Client: What surface of the target does the binder cover?

Consultant: A broad face of a metal dependent phosphohydrolase from Cellvibrionales, made of helices and loops and mixing aromatic side chains with charged ones.

Client: The target sequence is: MQHLAAKDIMKNGVLFAYEGWSIKYLGEFFRKHKITGAPVVASDHTLVGAVSVTDVFNFENADREHKLAKLKDYYQEAYALDFHAKDLENWSLSAEESCTVHQIMNPEVISVAPEVTVKEVCRTMVANGIHRVFVEKDGQVAGVISSSDILSLIAES

The starting design, a 67-residue minibinder, is: PSHLAEQVEDEEEYELALKEYDHQVRTYEMAAALAKGNPKAKKKLEKQAEELKEEKEGLIEWWKKNN

The predicted pose of the binder on its target:
């Protein structure tokens, strides 16, 4: 146990959500892969956040004006373009279906280096009140460790 | 921009990714149409739509090679 590092116990092959995905596609991705959350990456695979089925649910239950406001903010930020609300309401596609993972994700991601000990992983989880931590190498996700993974390791030791 | 190709595991997911590309292309094309009073923004949005079309074609080629 004390000689193990995060890289020795982490799960590889982490499924990522990309920040530019529609929230609709994210929901389909979660259902297809039977997962309840994922790290969020930029196009260069830089870790930029985390997102869960709860985030999707909260967005889906937000009113239409809230959803349109997020879409308007995206185009203002990304393209310096100030759409009127009527233009968004006349969108031939549902405008809320164009909102992205970036807009609902938690940008505060807790990660550890691959070389940290399992004890340090546990300390990180306790200190931050979290049950899952990402292993990050050179700004990219290398793996994930859950509290249940650690409990299983202890139970088998 | 979206990287739908990198995690496609089966035909169902491939078809979902193609639909997502089509949805994103239509989204940027609509935004470009609404941006006709801002030529710089319109051009950027049209470029984004074209890049997504190219990414979609890349996914189709990748799928053919790996099937």
């Amino acid at each position: 146990m004390q000689h193990l590092a995060a890289k020795d116990i982490m799960k590889n092959g982490v499924l990522f959500a990309y920040e530019g995905w529609s929230i609709k596609y994210l929901g389909e991705f979660f259902r297809k892969h039977k997962i309840t959350g994922a790290p969020v990456v930029a196009s260069d695979h830089t870790l930029v956040g985390a997102v869960s089925v709860t985030d999707v649910f909260n967005f889906e239950n937000a009113d239409r004006e809230h959803k349109l406001a997020k879409l308007k903010d995206y185009y203002q930020e990304a393209y310096a373009l100030d759409f009127h609300a009527k233009d968004l309401e006349n969108w031939s596609l549902s405008a809320e279906e164009s909102c992205t993972v970036h807009q609902i994700m938690n940008p505060e991601v807790i990660s550890v280096a691959p070389e940290v000990t399992v004890k340090e992983v546990c300390r990180t989880m306790v200190a931050n009140g979290i049950h899952r931590v990402f292993v990050e190498k050179d700004g990219q996700v290398a793996g994930v460790i859950s509290s249940s993974d650690i409990l299983s390791l202890i139970a088998e030791s | 921009p979206s990287h739908l190709a990198e995690q496609v595991e089966d035909e169902e997911e491939y078809e979902l990714a193609l639909k997502e590309y089509d949805h994103q292309v239509r989204t940027y094309e609509m935004a470009a149409a609404l941006a006709k009073g801002n030529p710089k923004a319109k051009k950027k949005l049209e470029k984004q739509a074209e890049e997504l079309k190219e990414e979609k074609e890349g996914l189709i080629e990748w799928w053919k090679k790996n099937n």

What are the reported effects based on?

Consultant: Every structure and effect comes from a model's prediction, not from measurement. Each variant is compared with the template, the best design so far.

Client: What happens when the binder gets E to K at position 13, Y to D at 28 and L to M at 45?

Consultant: Predicted affinity falls sharply, and no reliable pose emerges. In the template, binder E13 hydrogen bonds to target H33, while Y28 and L45 lie against target Y79. Trading a ring for a small acid may strip that aromatic patch of cover.

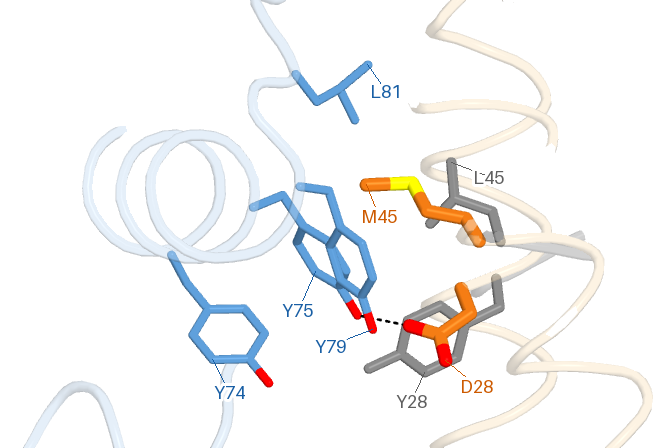
Binder L45M and Y28D near target Y74, Y75 and Y79, with old side chains gray, new ones orange and target residues blue. The close-ups each come from a single predicted structure, whose polar contacts are dashed; the text follows the consensus of the predictions, so the two can differ.

Client: And R to E at position 26 with A to E at 31?

Consultant: The calculation strongly disfavors them and cannot place the binder with confidence. Binder R26 only grazes target L93, but A31 rests on target Y75, where a charge is probably hard to bury.

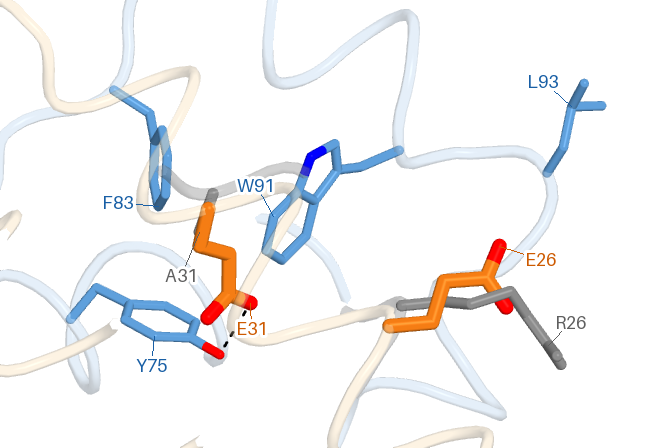
Binder A31E and R26E with target Y75, F83, W91 and L93.

Client: What about L to P at positions 4 and 16, plus E to P at 20?

Consultant: The modelled interface deteriorates severely, leaving the pose uncertain. Binder L4 normally covers target W21 and Y25, and E20 hydrogen bonds to target S22. Positions 16 and 20 are in the first helix, which proline is likely to break.

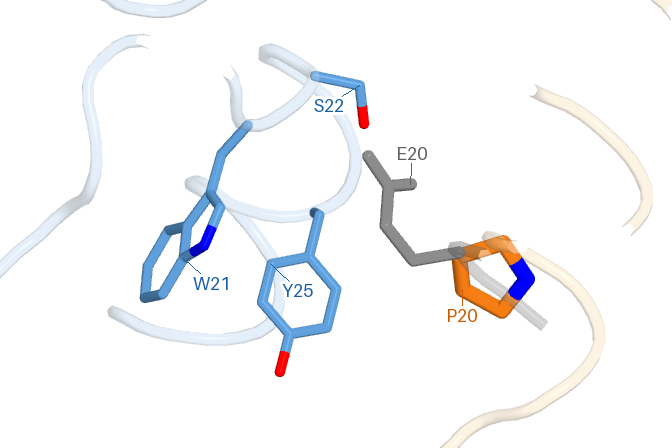
Binder E20P, overlaid on the template's pose, with target W21, S22 and Y25.

Client: How do K to E at position 40 and Q to K at 48 fare?

Consultant: Predicted affinity rises greatly, making this the template. Both sit in the second helix: position 40 has no lasting target contact either way, and K48 just brushes target S43 and Y79. Binder A31 gains contact with target W91, but the contacts hardly explain so large an effect.

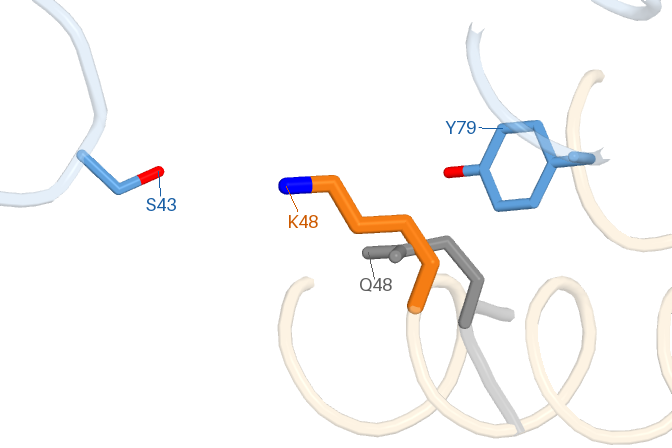
Binder Q48K with target S43 and Y79.

Client: And L to I at position 16, A to L at 31 and K to L at 48?

Consultant: Predicted affinity decreases steeply, with no dependable pose. Binder positions 16 and 48 are marginal contacts here, whereas A31 sits against target Y75 and W91. Leucine may be too bulky there.

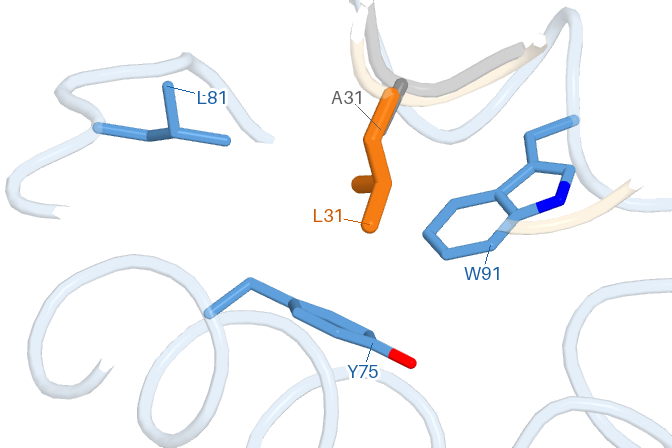
Binder A31L with target Y75, L81 and W91.

Client: What comes of E to K at position 9 with M to L at 30?

Consultant: The pair is disfavored by the calculation. Binder L30 gains firmer contact with target W91, but position 9 loses its hydrogen bond to target H33. The new lysine also lies against target K32, where like charges may repel.

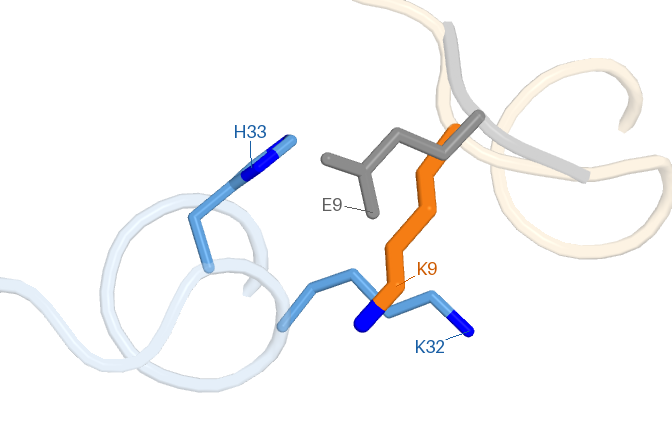
Binder E9K with target K32 and H33.

Client: How about P to M at position 1, Q to N at 7 and H to R at 23?

Consultant: The modelled interface improves, and all three enter the template. Binder R23 keeps contact with target E97 and adds a salt bridge to target E28, a plausible source of the gain. In the opening loop, M1 skims target S43, and N7 meets target W21 where glutamine met L15, F16 and F29.

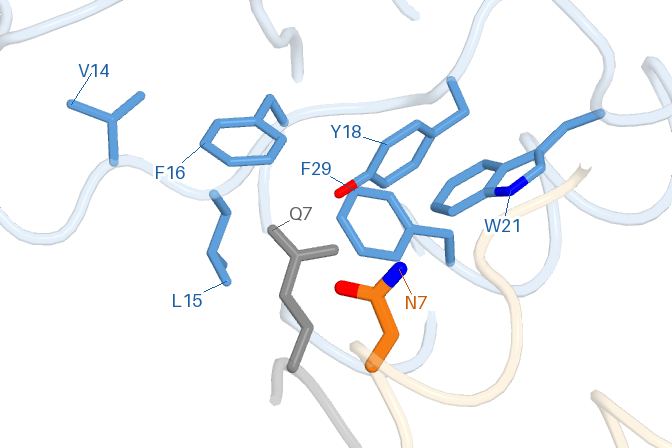
Binder Q7N with target L15, F16, W21 and F29.

Client: And E to R at position 20, A to I at 31 and L to I at 45?

Consultant: Predicted affinity falls a long way, and the pose is unresolved. Arginine cannot accept hydrogen bonds from target S22 as binder E20 does. The branched isoleucines may also fit poorly around target Y75, which both original residues touch.

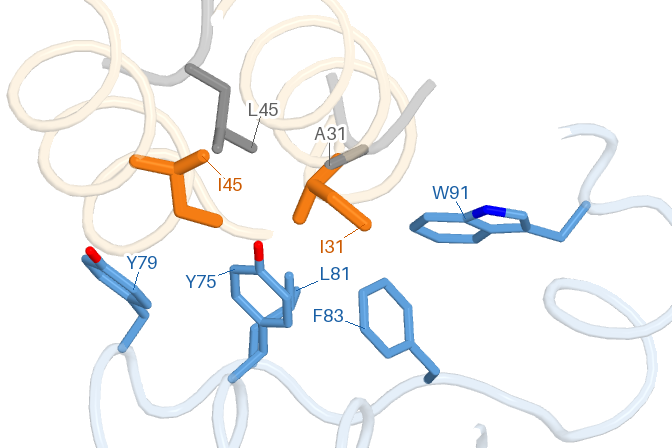
Binder A31I and L45I with target Y75, Y79, F83 and W91.

Client: What of H to V at position 3, E to F at 20 and L to A at 45?

Consultant: These are heavily disfavored by the calculation, which finds no trustworthy pose. The new side chains cannot make the hydrogen bonds of binder H3 to the target S43 backbone or of E20 to target S22. Alanine probably also leaves a gap over target Y75 and Y79.

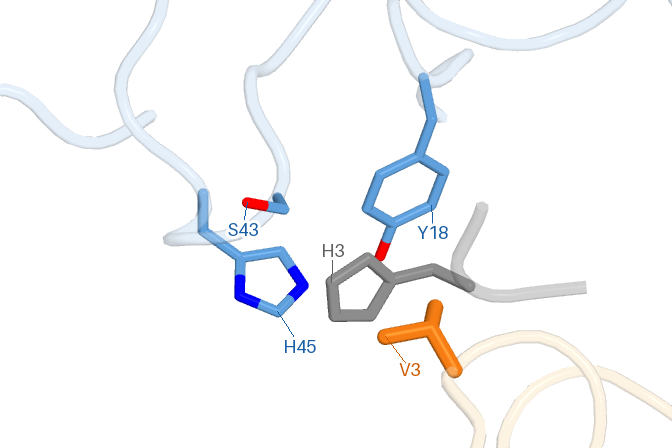
Binder H3V, overlaid on the template's pose, with target Y18, S43 and H45.

Client: And E to L at position 13, L to M at 16 and L to D at 34?

Consultant: Predicted affinity decreases greatly, with no clear placement. Binder L16 normally leans on target E28. Leucine at 13 gives up the hydrogen bond to target H33, and aspartate at 34 would face target D87, probably repelling it.

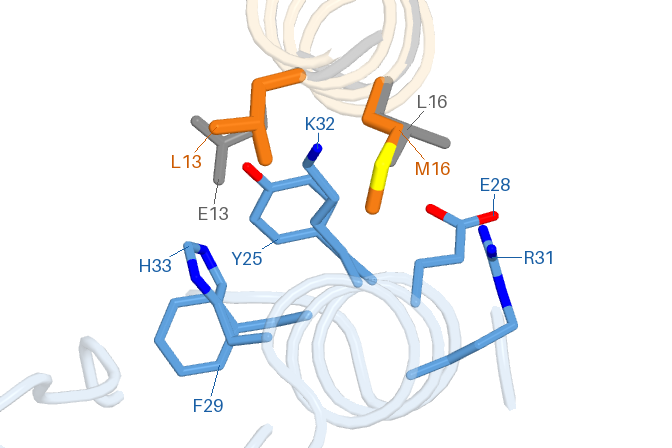
Binder L16M and E13L, overlaid on the template's pose, with target E28, K32 and H33.

Client: What about T to I at position 27, M to E at 30 and A to L at 31?

Consultant: The modelled interface deteriorates badly. Binder I27 and L31 actually reach more target residues, adding Y75 and L93, and L81, respectively, so extra contact need not mean better fit. Binder E30 swaps nonpolar contact with target W91 and L93 for a hydrogen bond to S92, possibly a poor trade.

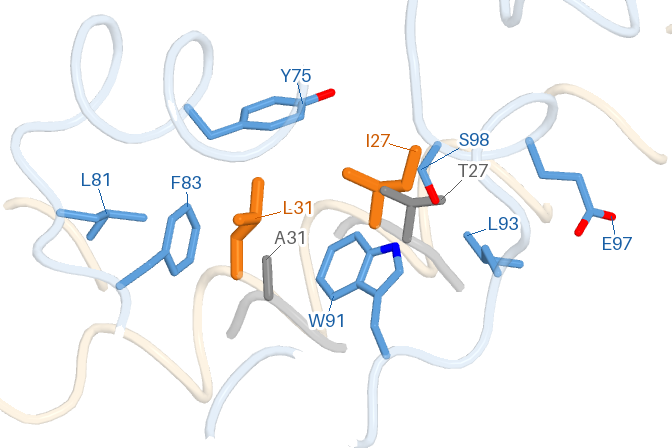
Binder T27I and A31L with target Y75, L81, W91, L93 and S98.

Client: How do L to R at position 16, A to M at 31 and K to Y at 48 turn out?

Consultant: Predicted affinity falls steeply, and the pose is in doubt. Arginine might seem suited to target E28, and binder K48 scarcely meets the target. Crowding by methionine among target Y75, F83 and W91 is a likelier explanation.

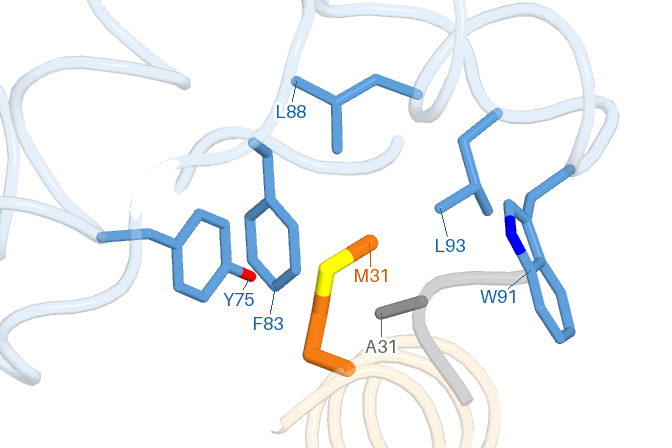
Binder A31M with target Y75, F83 and W91.

Client: And R to Q at position 23 with L to M at 34?

Consultant: The calculation strongly disfavors them. Binder M34 keeps leucine's partners, but Q23 loses the salt bridge to target E28 and the contact with target K24. That points to the value of a positive charge here.

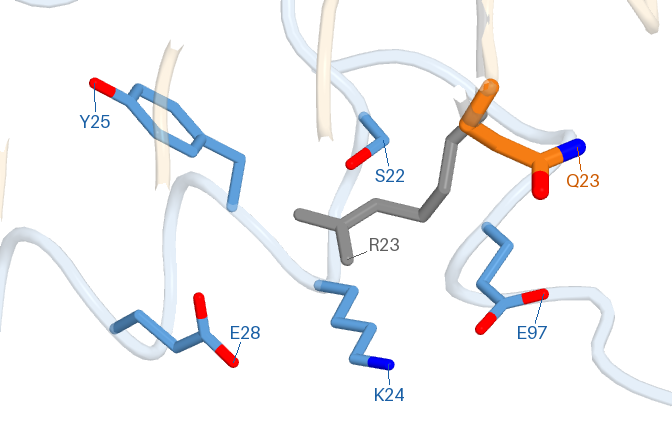
Binder R23Q with target K24, E28 and E97.

Client: What follows from L to E at position 16, R to Y at 26 and L to N at 34?

Consultant: Predicted affinity decreases sharply. Binder Y26 adds a hydrogen bond to the target W91 backbone, but E16 puts a negative charge beside target E28. Binder N34 loses target F83 and D87, perhaps being too short.

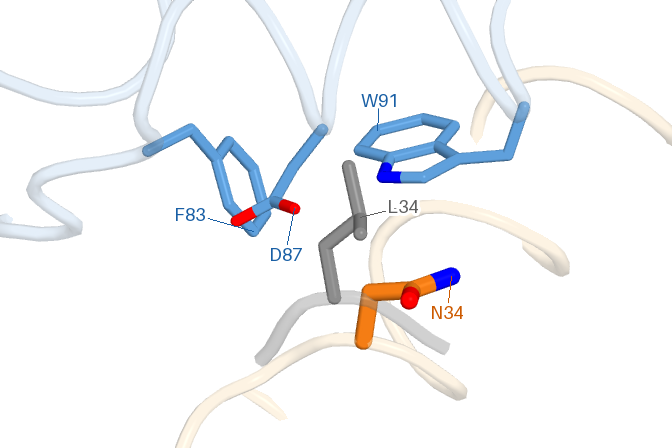
Binder L34N with target F83, D87 and W91.

Client: And N to S at position 7, E to D at 20 and A to V at 31?

Consultant: The modelled interface deteriorates. Binder D20 retains the hydrogen bonds to target S22 but fits against it less closely, and V31 keeps alanine's neighbors. Binder S7 leaves target W21 for a backbone hydrogen bond to H33, and L4 loses target Y25, suggesting a shifted loop.

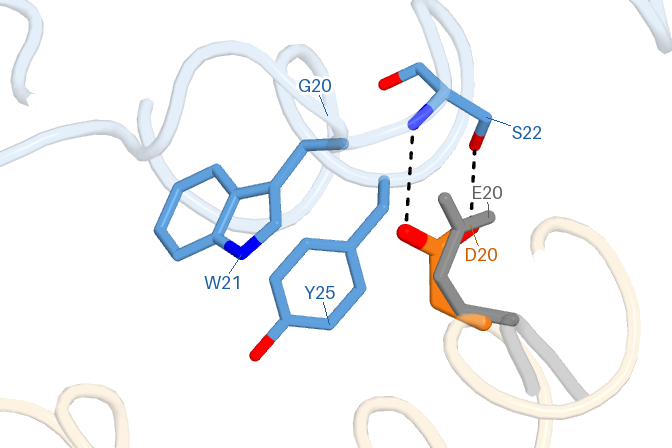
Binder E20D with target S22 and Y25.

Client: What about T to I at position 27 and A to L at 31, with M30 kept?

Consultant: Predicted affinity falls greatly, and no firm pose appears. The pair therefore does poorly even without glutamate at 30. Binder T27 and A31 both adjoin target W91, where added bulk may push the helix away.

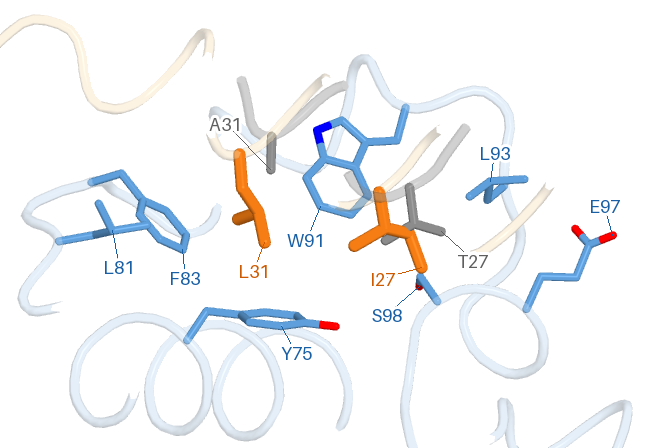
Binder T27I and A31L with target Y75, F83, W91 and S98.

Client: And H to Y at position 3, L to K at 34 and K to E at 43?

Consultant: This variant is heavily disfavored by the calculation. Binder Y3 still touches target Y18 and S43 but drops the hydrogen bond to the S43 backbone. Binder K34 misses target W91, and position 43 stays clear of the target.

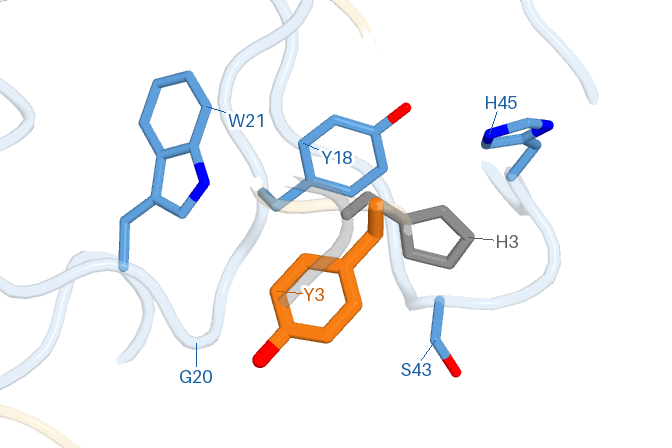
Binder H3Y with target Y18, S43 and H45.

Client: How do E to D at position 13, M to L at 30 and L to K at 34 fare?

Consultant: Predicted affinity increases, and this becomes the template. Binder D13 forms a salt bridge with target K32 while still bonding to H33. Binder L30 covers target W91 and L93, and K34 spans target F83, D87 and W91. Both L30 and K34 appear in earlier losing variants, so the accompanying changes evidently matter.

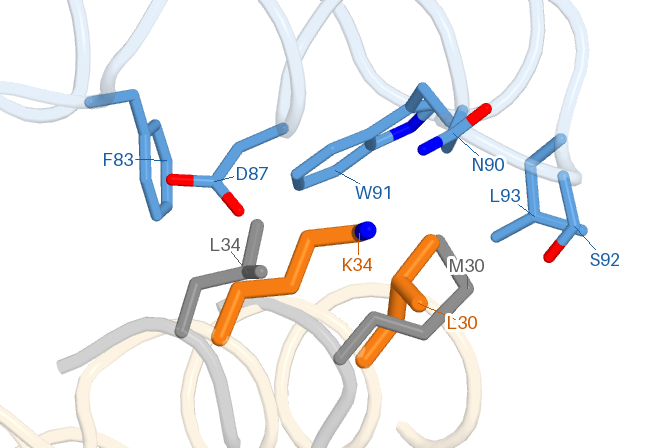
Binder L34K and M30L with target F83, D87, W91 and L93.

Client: And N to S at position 7, A to S at 31 and A to L at 35?

Consultant: Predicted affinity decreases steeply. Binder S7 hydrogen bonds to target Y25, giving up the F16 backbone and F29 that N7 now reaches. Binder S31 hydrogen bonds to target Y75, perhaps a poor substitute for nonpolar contact, while L35 touches target L81 as alanine does.

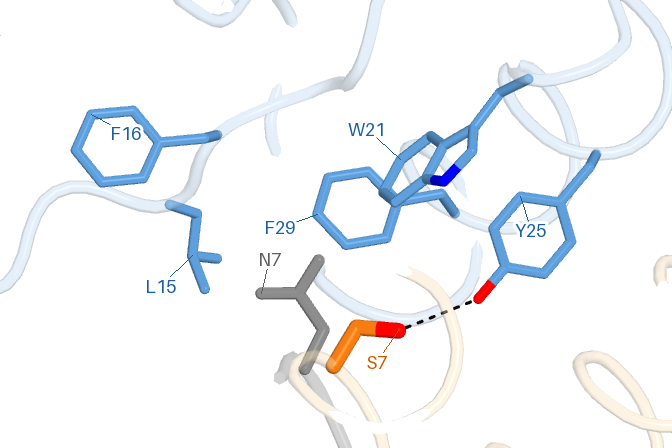
Binder N7S with target F16, Y25 and F29.

Client: Which design is best overall?

Consultant: The template carrying binder M1, N7, D13, R23, L30, K34, E40 and K48. Its predicted affinity is far above the start's, with a confidently modelled interface. Its sequence is: MSHLAENVEDEEDYELALKEYDRQVRTYELAAAKAKGNPEAKKKLEKKAEELKEEKEGLIEWWKKNN

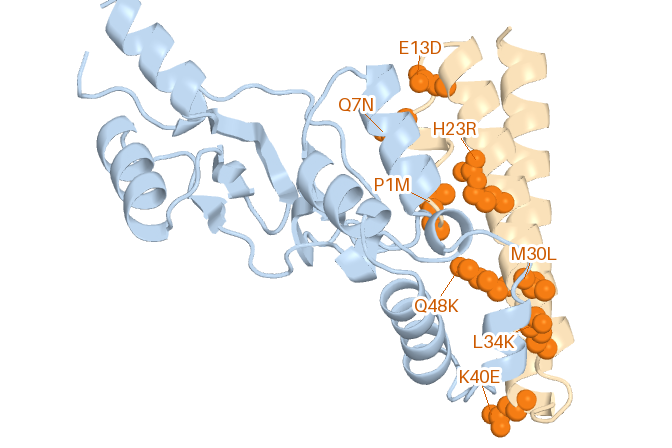
The final complex, with the target pale blue, the binder pale orange and side chains that differ from the start as orange spheres.

Client: What does this target want from a binder?

Consultant: The predictions favor complementary polar groups along the first helix: acids at binder positions 10 and 13 for target K32, glutamate at 20 for target S22, and arginine at 23 for target E28. In the opening loop, they favor histidine at 3 to bond with target S43 and leucine at 4 over target W21 and Y25.

Around target Y75, Y79, F83 and W91, they favor tyrosine at binder position 28, leucine at 30 and 45, a long side chain at 34, and compact threonine and alanine at 27 and 31. Every variant replacing that alanine does worse.

They argue against helix prolines, acids facing target E28 or D87, and bulk or polarity at binder position 31. Since the changes always come in groups, each preference remains an inference.